Target, shikimate kinase from Helicobacter: MVLIGFMGSGKSTLSMRLSLTLGIPLISTDKMIEEMMQRSIPEIFDGFGEEVFRLKESEVFTKLCSLQIPHIIDCGGGFGAYQDVKKLGEVVFLNFRLEEILARLDQDEYSKRPLLHQSDLKELFHKRSKLYMQKADCVLENDCEIDRFVWERALNAPLLP

Starting binder, a 63-residue minibinder: MIEEIKKEQIERNDKTAVMFRKLKHLAKESGDKKLERQVKSAMDSAFDYFSDLRKIINELERQ

Here is the predicted structure of the unmutated complex.
């Protein structure tokens, strides 16, 4: 299961909920890149630039294609937009409005996402939302739909030994 | 305060769903169709309870 959506849409929270309730391992694409480069996302953008970061996303995609067991994959915003994530499993899109995303962010989360500081943020949001929608198998647009999704998946999951 | 309640609501919702998965399995193994219906009725009521809590919490957060 692959979670996509604009940065700050709550993918990490939902990914954790699904991992815990389903008993399935969780992978964060952004954390994998940070571990590979031994730097934070902002440090990678500042020191190496976006193009290098996108190359690392492609390396991560290749590694994830070789996974042998089901995983919950928390996709970075660029990863979900530009990689062929449908090859990784069922695609779930968290489609919150930009205003909702910005209202939810605290200062720590805002500082961790370099692309949120761009002057063309609204244009980036619309471009990426279109890409996410094209890939989505399931679209979740509010907290009630998220809770229902977790509930239904948890109830229909196999029992774990 | 509201953030603590919100976190607790999410945790209780998810743990309750896991509990009902186990109850659903046990009821099915029993072969008792009445018990299966009782579990399903309880699951539906619990989901409605948590859905209502989410709406209340979201309204309080908005104010």
């Amino acid at each position: 299961m692959v979670l996509i959506g604009f940065m700050g849409s709550g993918k990490s929270t939902l990914s954790m909920r699904l991992s815990l309730t389903l008993g399935i391992p969780l992978i964060s694409t952004d954390k994998m890149i940070e571990e590979m480069m031994q730097r934070s996302i902002p440090e990678i953008f500042d020191g190496f630039g976006e193009e290098v970061f996108r190359l690392k996303e492609s390396e991560v995609f290749t590694k994830l294609c070789s996974l042998q067991i089901p995983h919950i994959i928390d996709c970075g915003g660029g990863f979900g937009a530009y990689q062929d994530v449908k090859k990784l499993g069922e695609v779930v899109f968290l489609n919150f409005r930009l205003e909702e995303i910005l209202a939810r962010l605290d200062q720590d989360e805002y500082s961790k996402r370099p692309l949120l500081h761009q002057s063309d943020l609204k244009e980036l949001f619309h471009k990426r939302s279109k890409l996410y929608m094209q890939k989505a198998d399931c679209v979740l647009e509010n907290d009630c739909e998220i809770d229902r999704f977790v509930w239904e998946r948890a109830l229909n999951a196999p029992l774990l030994p | 305060m509201i953030e603590e309640i919100k976190k607790e609501q999410i945790e209780r919702n998810d743990k309750t769903a896991v509990m009902f998965r186990k109850l659903k399995h046990l009821a099915k193994e029993s072969g008792d169709k009445k018990l299966e219906r009782q579990v399903k009725s309880a699951m539906d009521s619990a989901f409605d309870y948590f859905s209502d809590l989410r709406k209340i919490i979201n309204e309080l957060e908005r104010q």

The site is a mostly helical surface of the target, formed by the stretch around R17 and T21 and the region from D143 to L159. The binder meets it with two helices. Binder residues N13, T16, A17 and F20 in the first helix, and A46, F47 and F50 in the second, surround target W151. Nearby, binder D14 forms a salt bridge with target R17, and binder R54 pairs with target D143 and D147.

All structures and binding effects described here are computed, and none has been measured. Each step mutates the baseline, the best binder so far, and is compared with it.

The first step, M43S in the second helix, is predicted to be beneficial. Methionine lies against target L155, whereas serine only grazes L155 and W151. The contacts do not explain the gain, though a polar side chain may suit this position better. M43S joins the baseline.

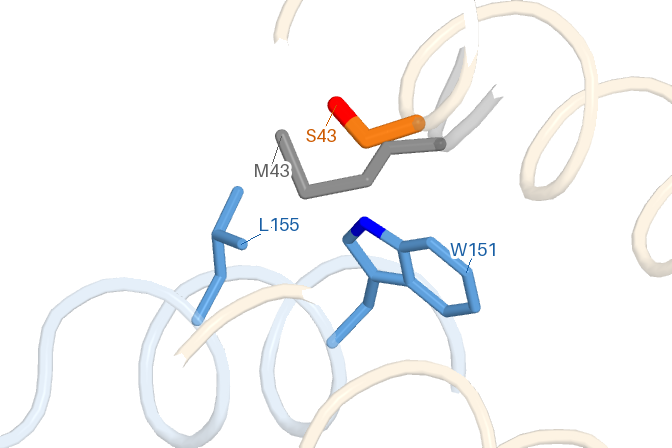
M43S beside target W151 and L155, with the old side chain in gray, the new one in orange and target residues in blue. Each close-up shows one of several predicted models, with close polar atoms joined by dashes; the text counts only contacts that most of the models share.

V18N, in the first helix, is predicted to be neutral. Valine rests against target T21, and asparagine instead donates a hydrogen bond to that residue's backbone. The polar contact seems to be worth about as much as the nonpolar one, and V18 stays.

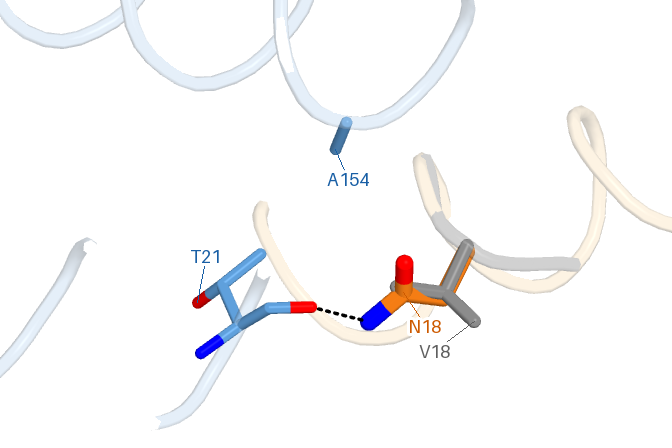
V18N with target T21 and A154.

One turn earlier, D14I is predicted to be strongly deleterious. Aspartate bridges to target R17 and touches T21. Isoleucine still reaches both but cannot pair with the arginine's positive charge, which suggests that nonpolar contact is a poor substitute for the salt bridge.

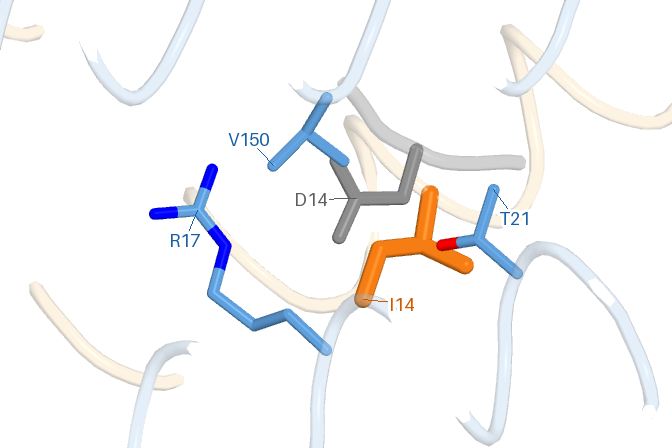
D14I with target R17, T21 and V150.

D14A is also predicted to be deleterious, though less severely. Alanine sits against target L20 and T21, and the bridge to R17 is again absent. A new hydrogen bond from binder S43 to target W151 does not make up the difference, so D14 is retained.

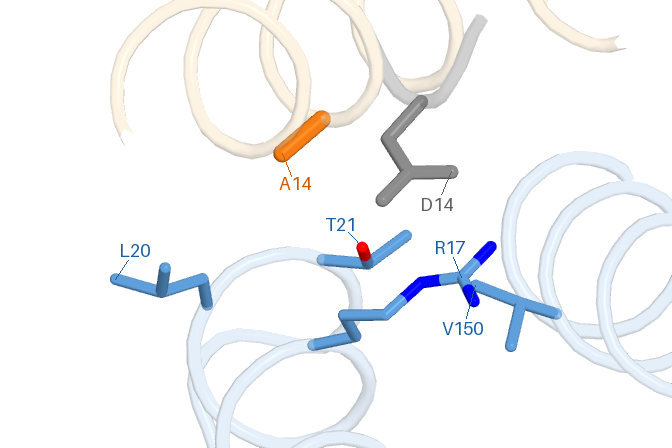
D14A with target R17, L20, T21 and V150.

In the second helix, the prediction for F47D is deleterious. The phenyl ring spans target D147, R148 and W151, while aspartate keeps only the W151 contact and forms no salt bridge with R148. The likely cost is lost packing, perhaps compounded by bringing a negative charge near target D147.

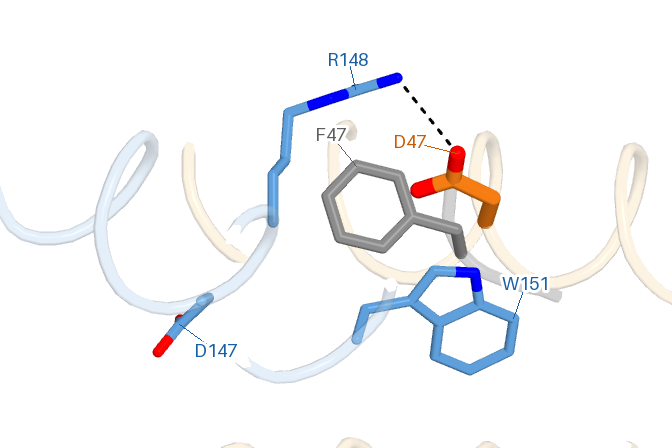
F47D with target D147, R148 and W151.

Q9H is predicted to be beneficial. Both glutamine and histidine make only glancing contact with target D147, from the edge of the interface, so no new interaction accounts for the gain. The baseline now carries Q9H+M43S.

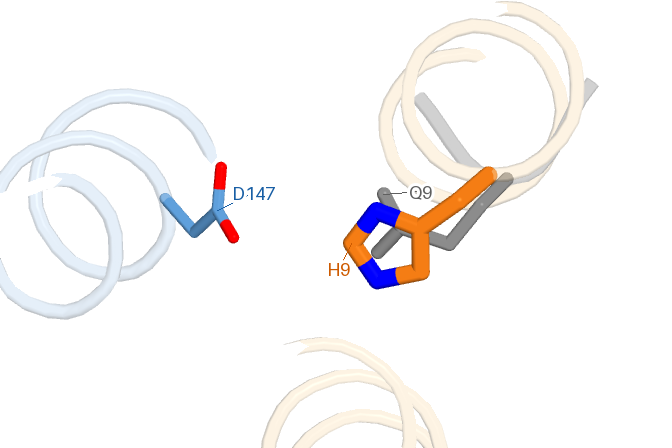
Q9H beside target D147.

Repeated on this new baseline, F47D is predicted to be strongly deleterious. Phenylalanine lies across target R148 and W151, but with aspartate the binder can no longer be placed reliably on the target. Both backgrounds thus point to the ring as an important anchor, and F47 remains.

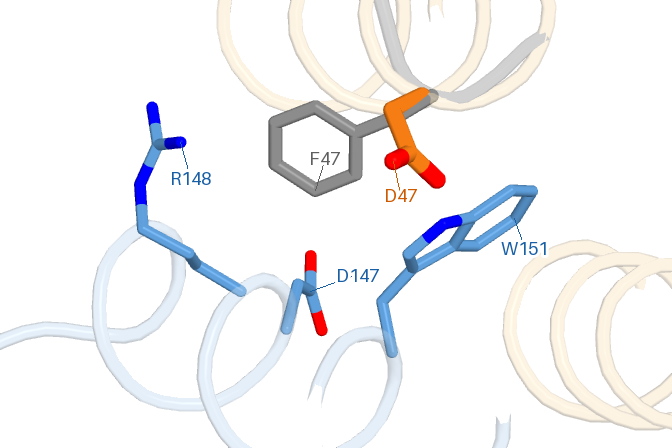
F47D, laid onto the earlier design's pose, with target D147, R148 and W151.

The pair F20L+K55Q has a deleterious predicted effect. Leucine still meets target W151, though without an aromatic ring, and glutamine gives up the faint contact of lysine with target C144. Binder R21 also loses touch with target A154. The ring is a plausible source of the loss, but neither mutation is tested alone, and both are dropped.

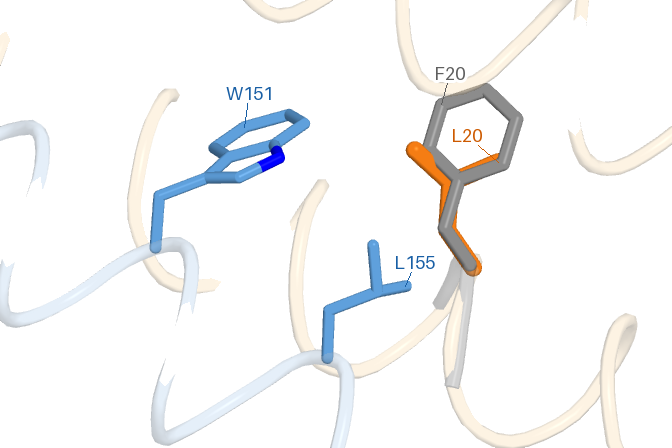
F20L with target W151 and L155.

For N13Q, the prediction is neutral. Asparagine touches target W151, and the longer glutamine keeps that contact, reaches target D147 and hydrogen-bonds to its backbone. Extra contacts do not necessarily make a better design, possibly because a polar group must shed water to form them.

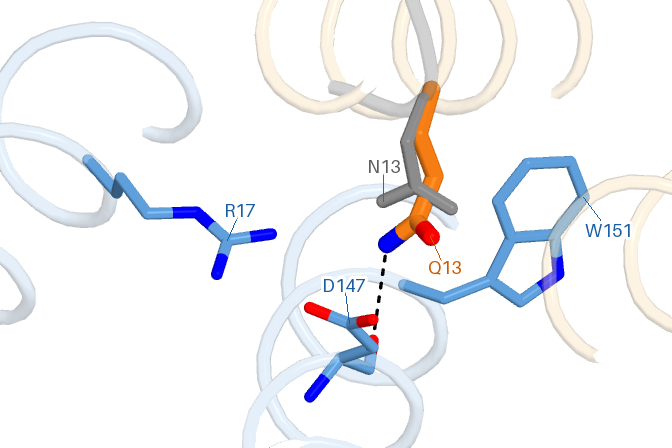
N13Q with target R17, D147 and W151.

Shortening the same side chain with N13A is likewise predicted to be neutral. Alanine only brushes target W151, so the asparagine appears to contribute little. Neither replacement is adopted.

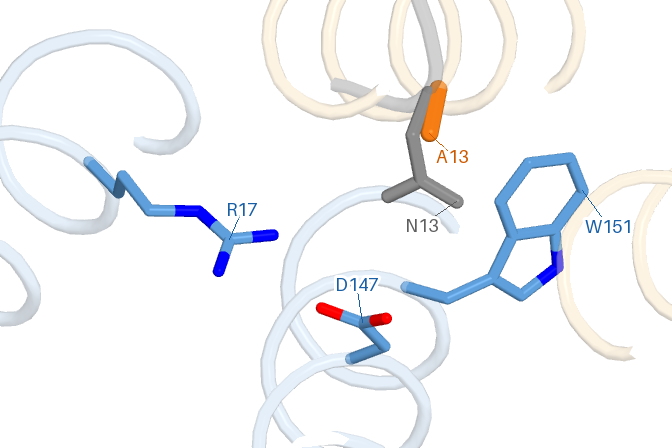
N13A with target R17, D147 and W151.

H9E is predicted to be strongly deleterious. Where histidine sits lightly beside target D147, glutamate sets one negative charge near another. Repulsion is the probable cause, and it fits the better showing of both glutamine and histidine, neither of which is acidic. H9 stays, and the step suggests that even a peripheral residue can do considerable harm.

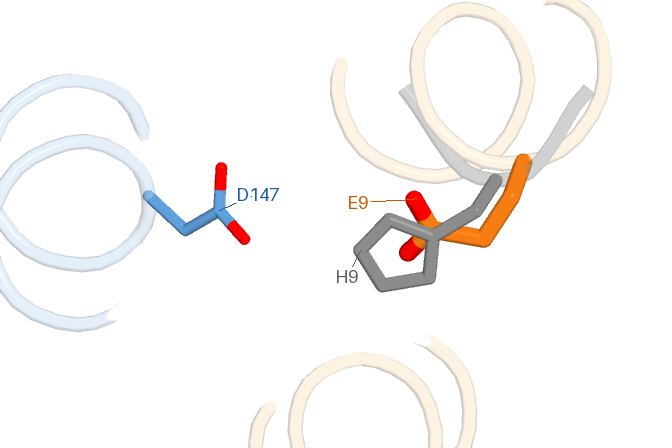
H9E beside target D147.

Back at binder position 14, D14Q comes out as strongly deleterious in the prediction. Glutamine is polar but uncharged, and it settles against target L20 and T21 without bridging to R17. Branched, small and polar replacements have all fared worse than aspartate, and their shared loss of the salt bridge is the simplest explanation.

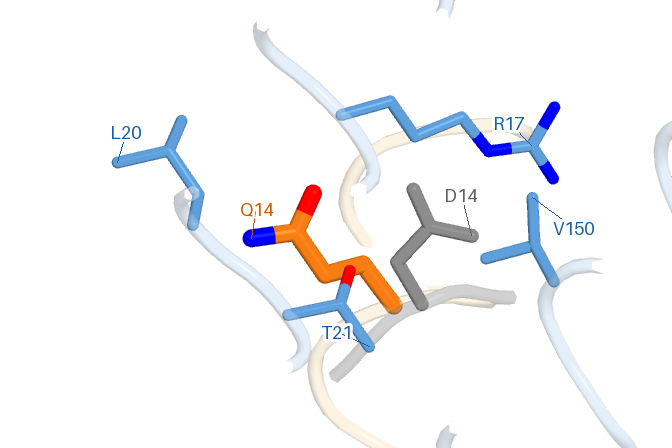
D14Q with target R17, L20, T21 and V150.

F20W+R21F is predicted to be strongly deleterious. Tryptophan keeps the contact with target W151. At binder position 21, arginine hydrogen-bonds to the backbones of target T21 and A154 while lying along A154, L155 and A157. Phenylalanine covers that surface and reaches L159, but it cannot donate those hydrogen bonds. Their loss may be responsible, although the bulkier ring at position 20 could also contribute. The pair is discarded.

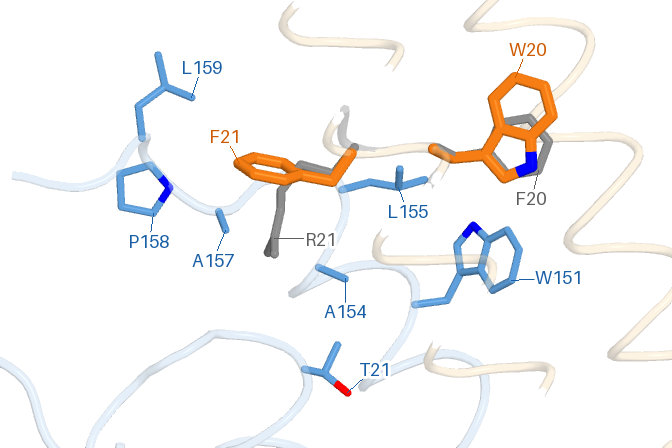
F20W+R21F with target T21, W151, A154, L155, A157 and L159.

A17V has a neutral predicted effect. Alanine touches target W151, and valine extends the contact to A154 and L155, while binder R21 loses its packing against A154. There seems to be room for a slightly larger nonpolar group but no reward for it, so A17 is kept.

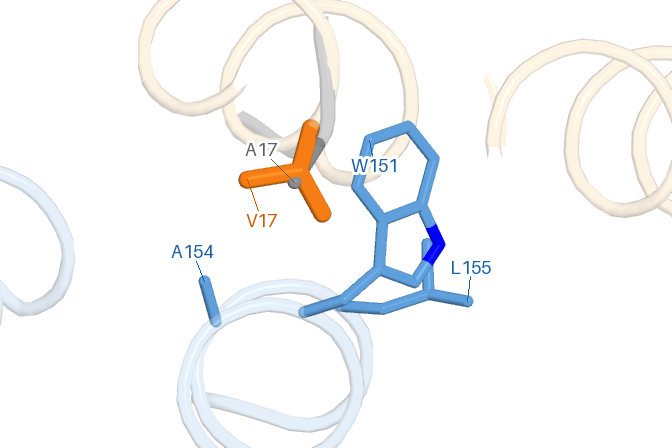
A17V with target W151, A154 and L155.

Together, N13H+K22F are predicted to be beneficial. Histidine keeps the contact with target W151, lies against D147, and hydrogen-bonds to both target R17 and the D147 backbone. Phenylalanine replaces lysine against target L159, giving that leucine a more hydrophobic partner.

Glutamine made the same backbone bond without benefit, so the histidine ring, its link to R17 or the new phenylalanine are likelier sources of the gain. The step cannot separate them. Both mutations are carried forward, making the baseline Q9H+N13H+K22F+M43S.

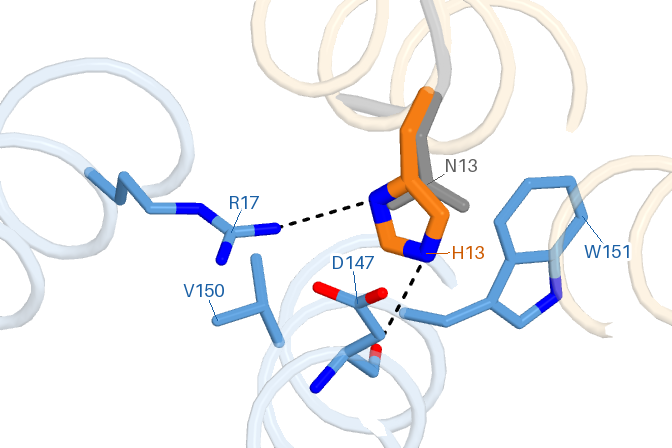
N13H with target R17, D147, V150 and W151.

R21I+H25Y is predicted to be deleterious. Isoleucine touches only target A154, giving up the arginine's backbone hydrogen bonds and its reach to L155, A157 and L159. Tyrosine shifts from the histidine's partner, target L159, to L160 and P161. Binder F22 also loses L159, and binder K24 trades its hydrogen bond with target N156 for one to the L155 backbone.

Both pairs that remove R21 lose ground, which implicates the arginine without isolating it. The baseline is unchanged.

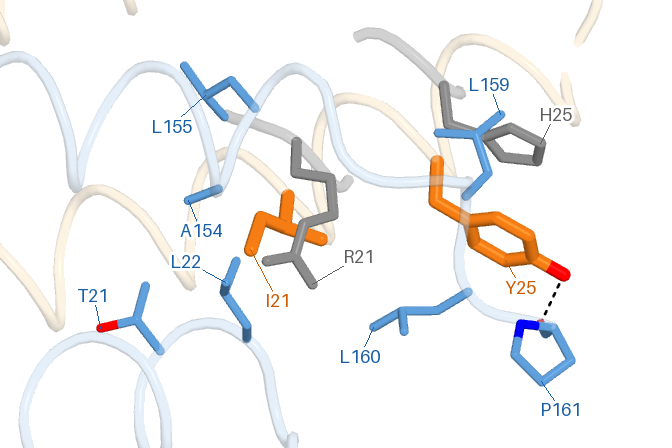
R21I+H25Y with target T21, A154, L155, L159, L160 and P161.

In the second helix, A46L is predicted to be neutral. Despite its size, leucine makes less contact with target W151 than alanine does. Hydrogen bonds appear from binder S43 to target W151 and from binder N58 to target D143, while the one between binder H13 and target R17 disappears. These shifts may offset one another, and A46 stays.

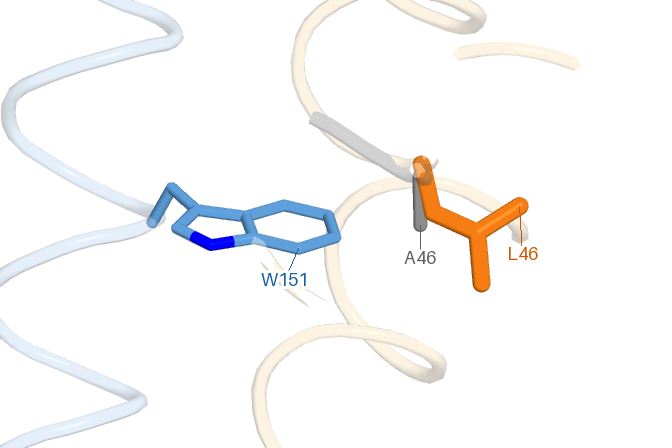
A46L beside target W151.

The combination E3I+S43Q is also neutral in the prediction. Neither glutamate nor isoleucine at binder position 3 makes a lasting contact with the target. Glutamine at 43 reaches target L155, as methionine once did, whereas serine only skims W151. Unless the two mutations cancel, this suggests that polarity matters more than small size at position 43. Neither is kept.

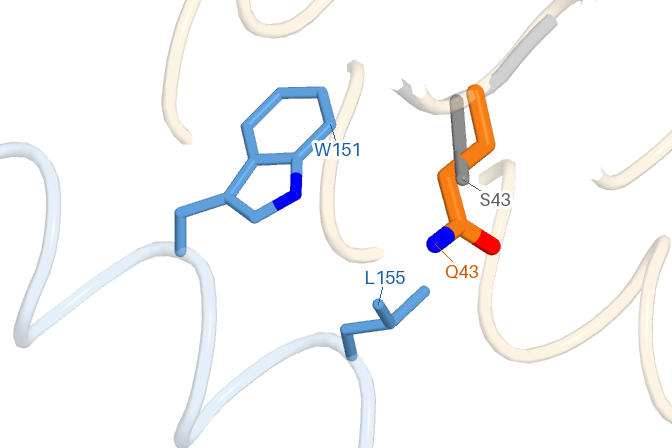
S43Q with target W151 and L155.

The best design is therefore Q9H+N13H+K22F+M43S. It is predicted to be a large improvement on the starting binder, and its interface is modelled with confidence.

Final binder: MIEEIKKEHIERHDKTAVMFRFLKHLAKESGDKKLERQVKSASDSAFDYFSDLRKIINELERQ

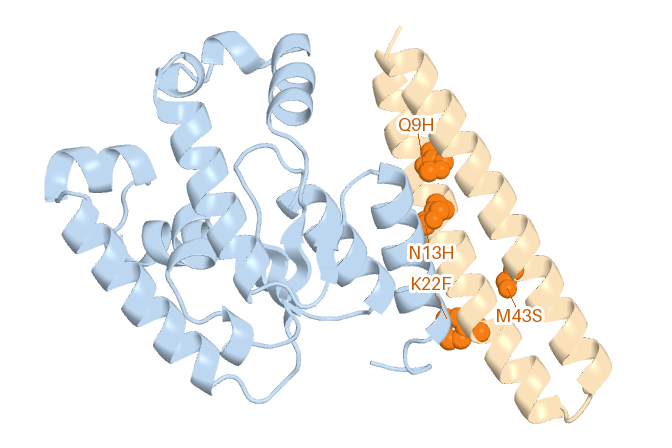
The final complex, with the target in pale blue, the binder in pale orange and the side chains that differ from the start as orange spheres.

For this target, the predictions favor a binder that surrounds target W151 with aromatic and small side chains and secures the flanks with polar contacts. The best-supported requirements are an aromatic ring at binder position 47, lying across target R148 and W151, and an aspartate at binder position 14, paired with target R17. Paired mutations also argue, less directly, for keeping binder F20 against target W151 and binder R21 bonded to the backbones of target T21 and A154. Binder F50 and R54 remain part of the interface, but their importance is untested.

Around that core, the predictions favor histidine at binder position 9, a polar residue such as serine at 43, and the combination of histidine at 13 with phenylalanine at 22. Binder positions 17, 18 and 46 accept the alternatives tried without gaining from them. The changes to avoid are acidic side chains at 9 or 47 near target D147, uncharged replacements for binder D14 and, probably, hydrophobic replacements for binder R21.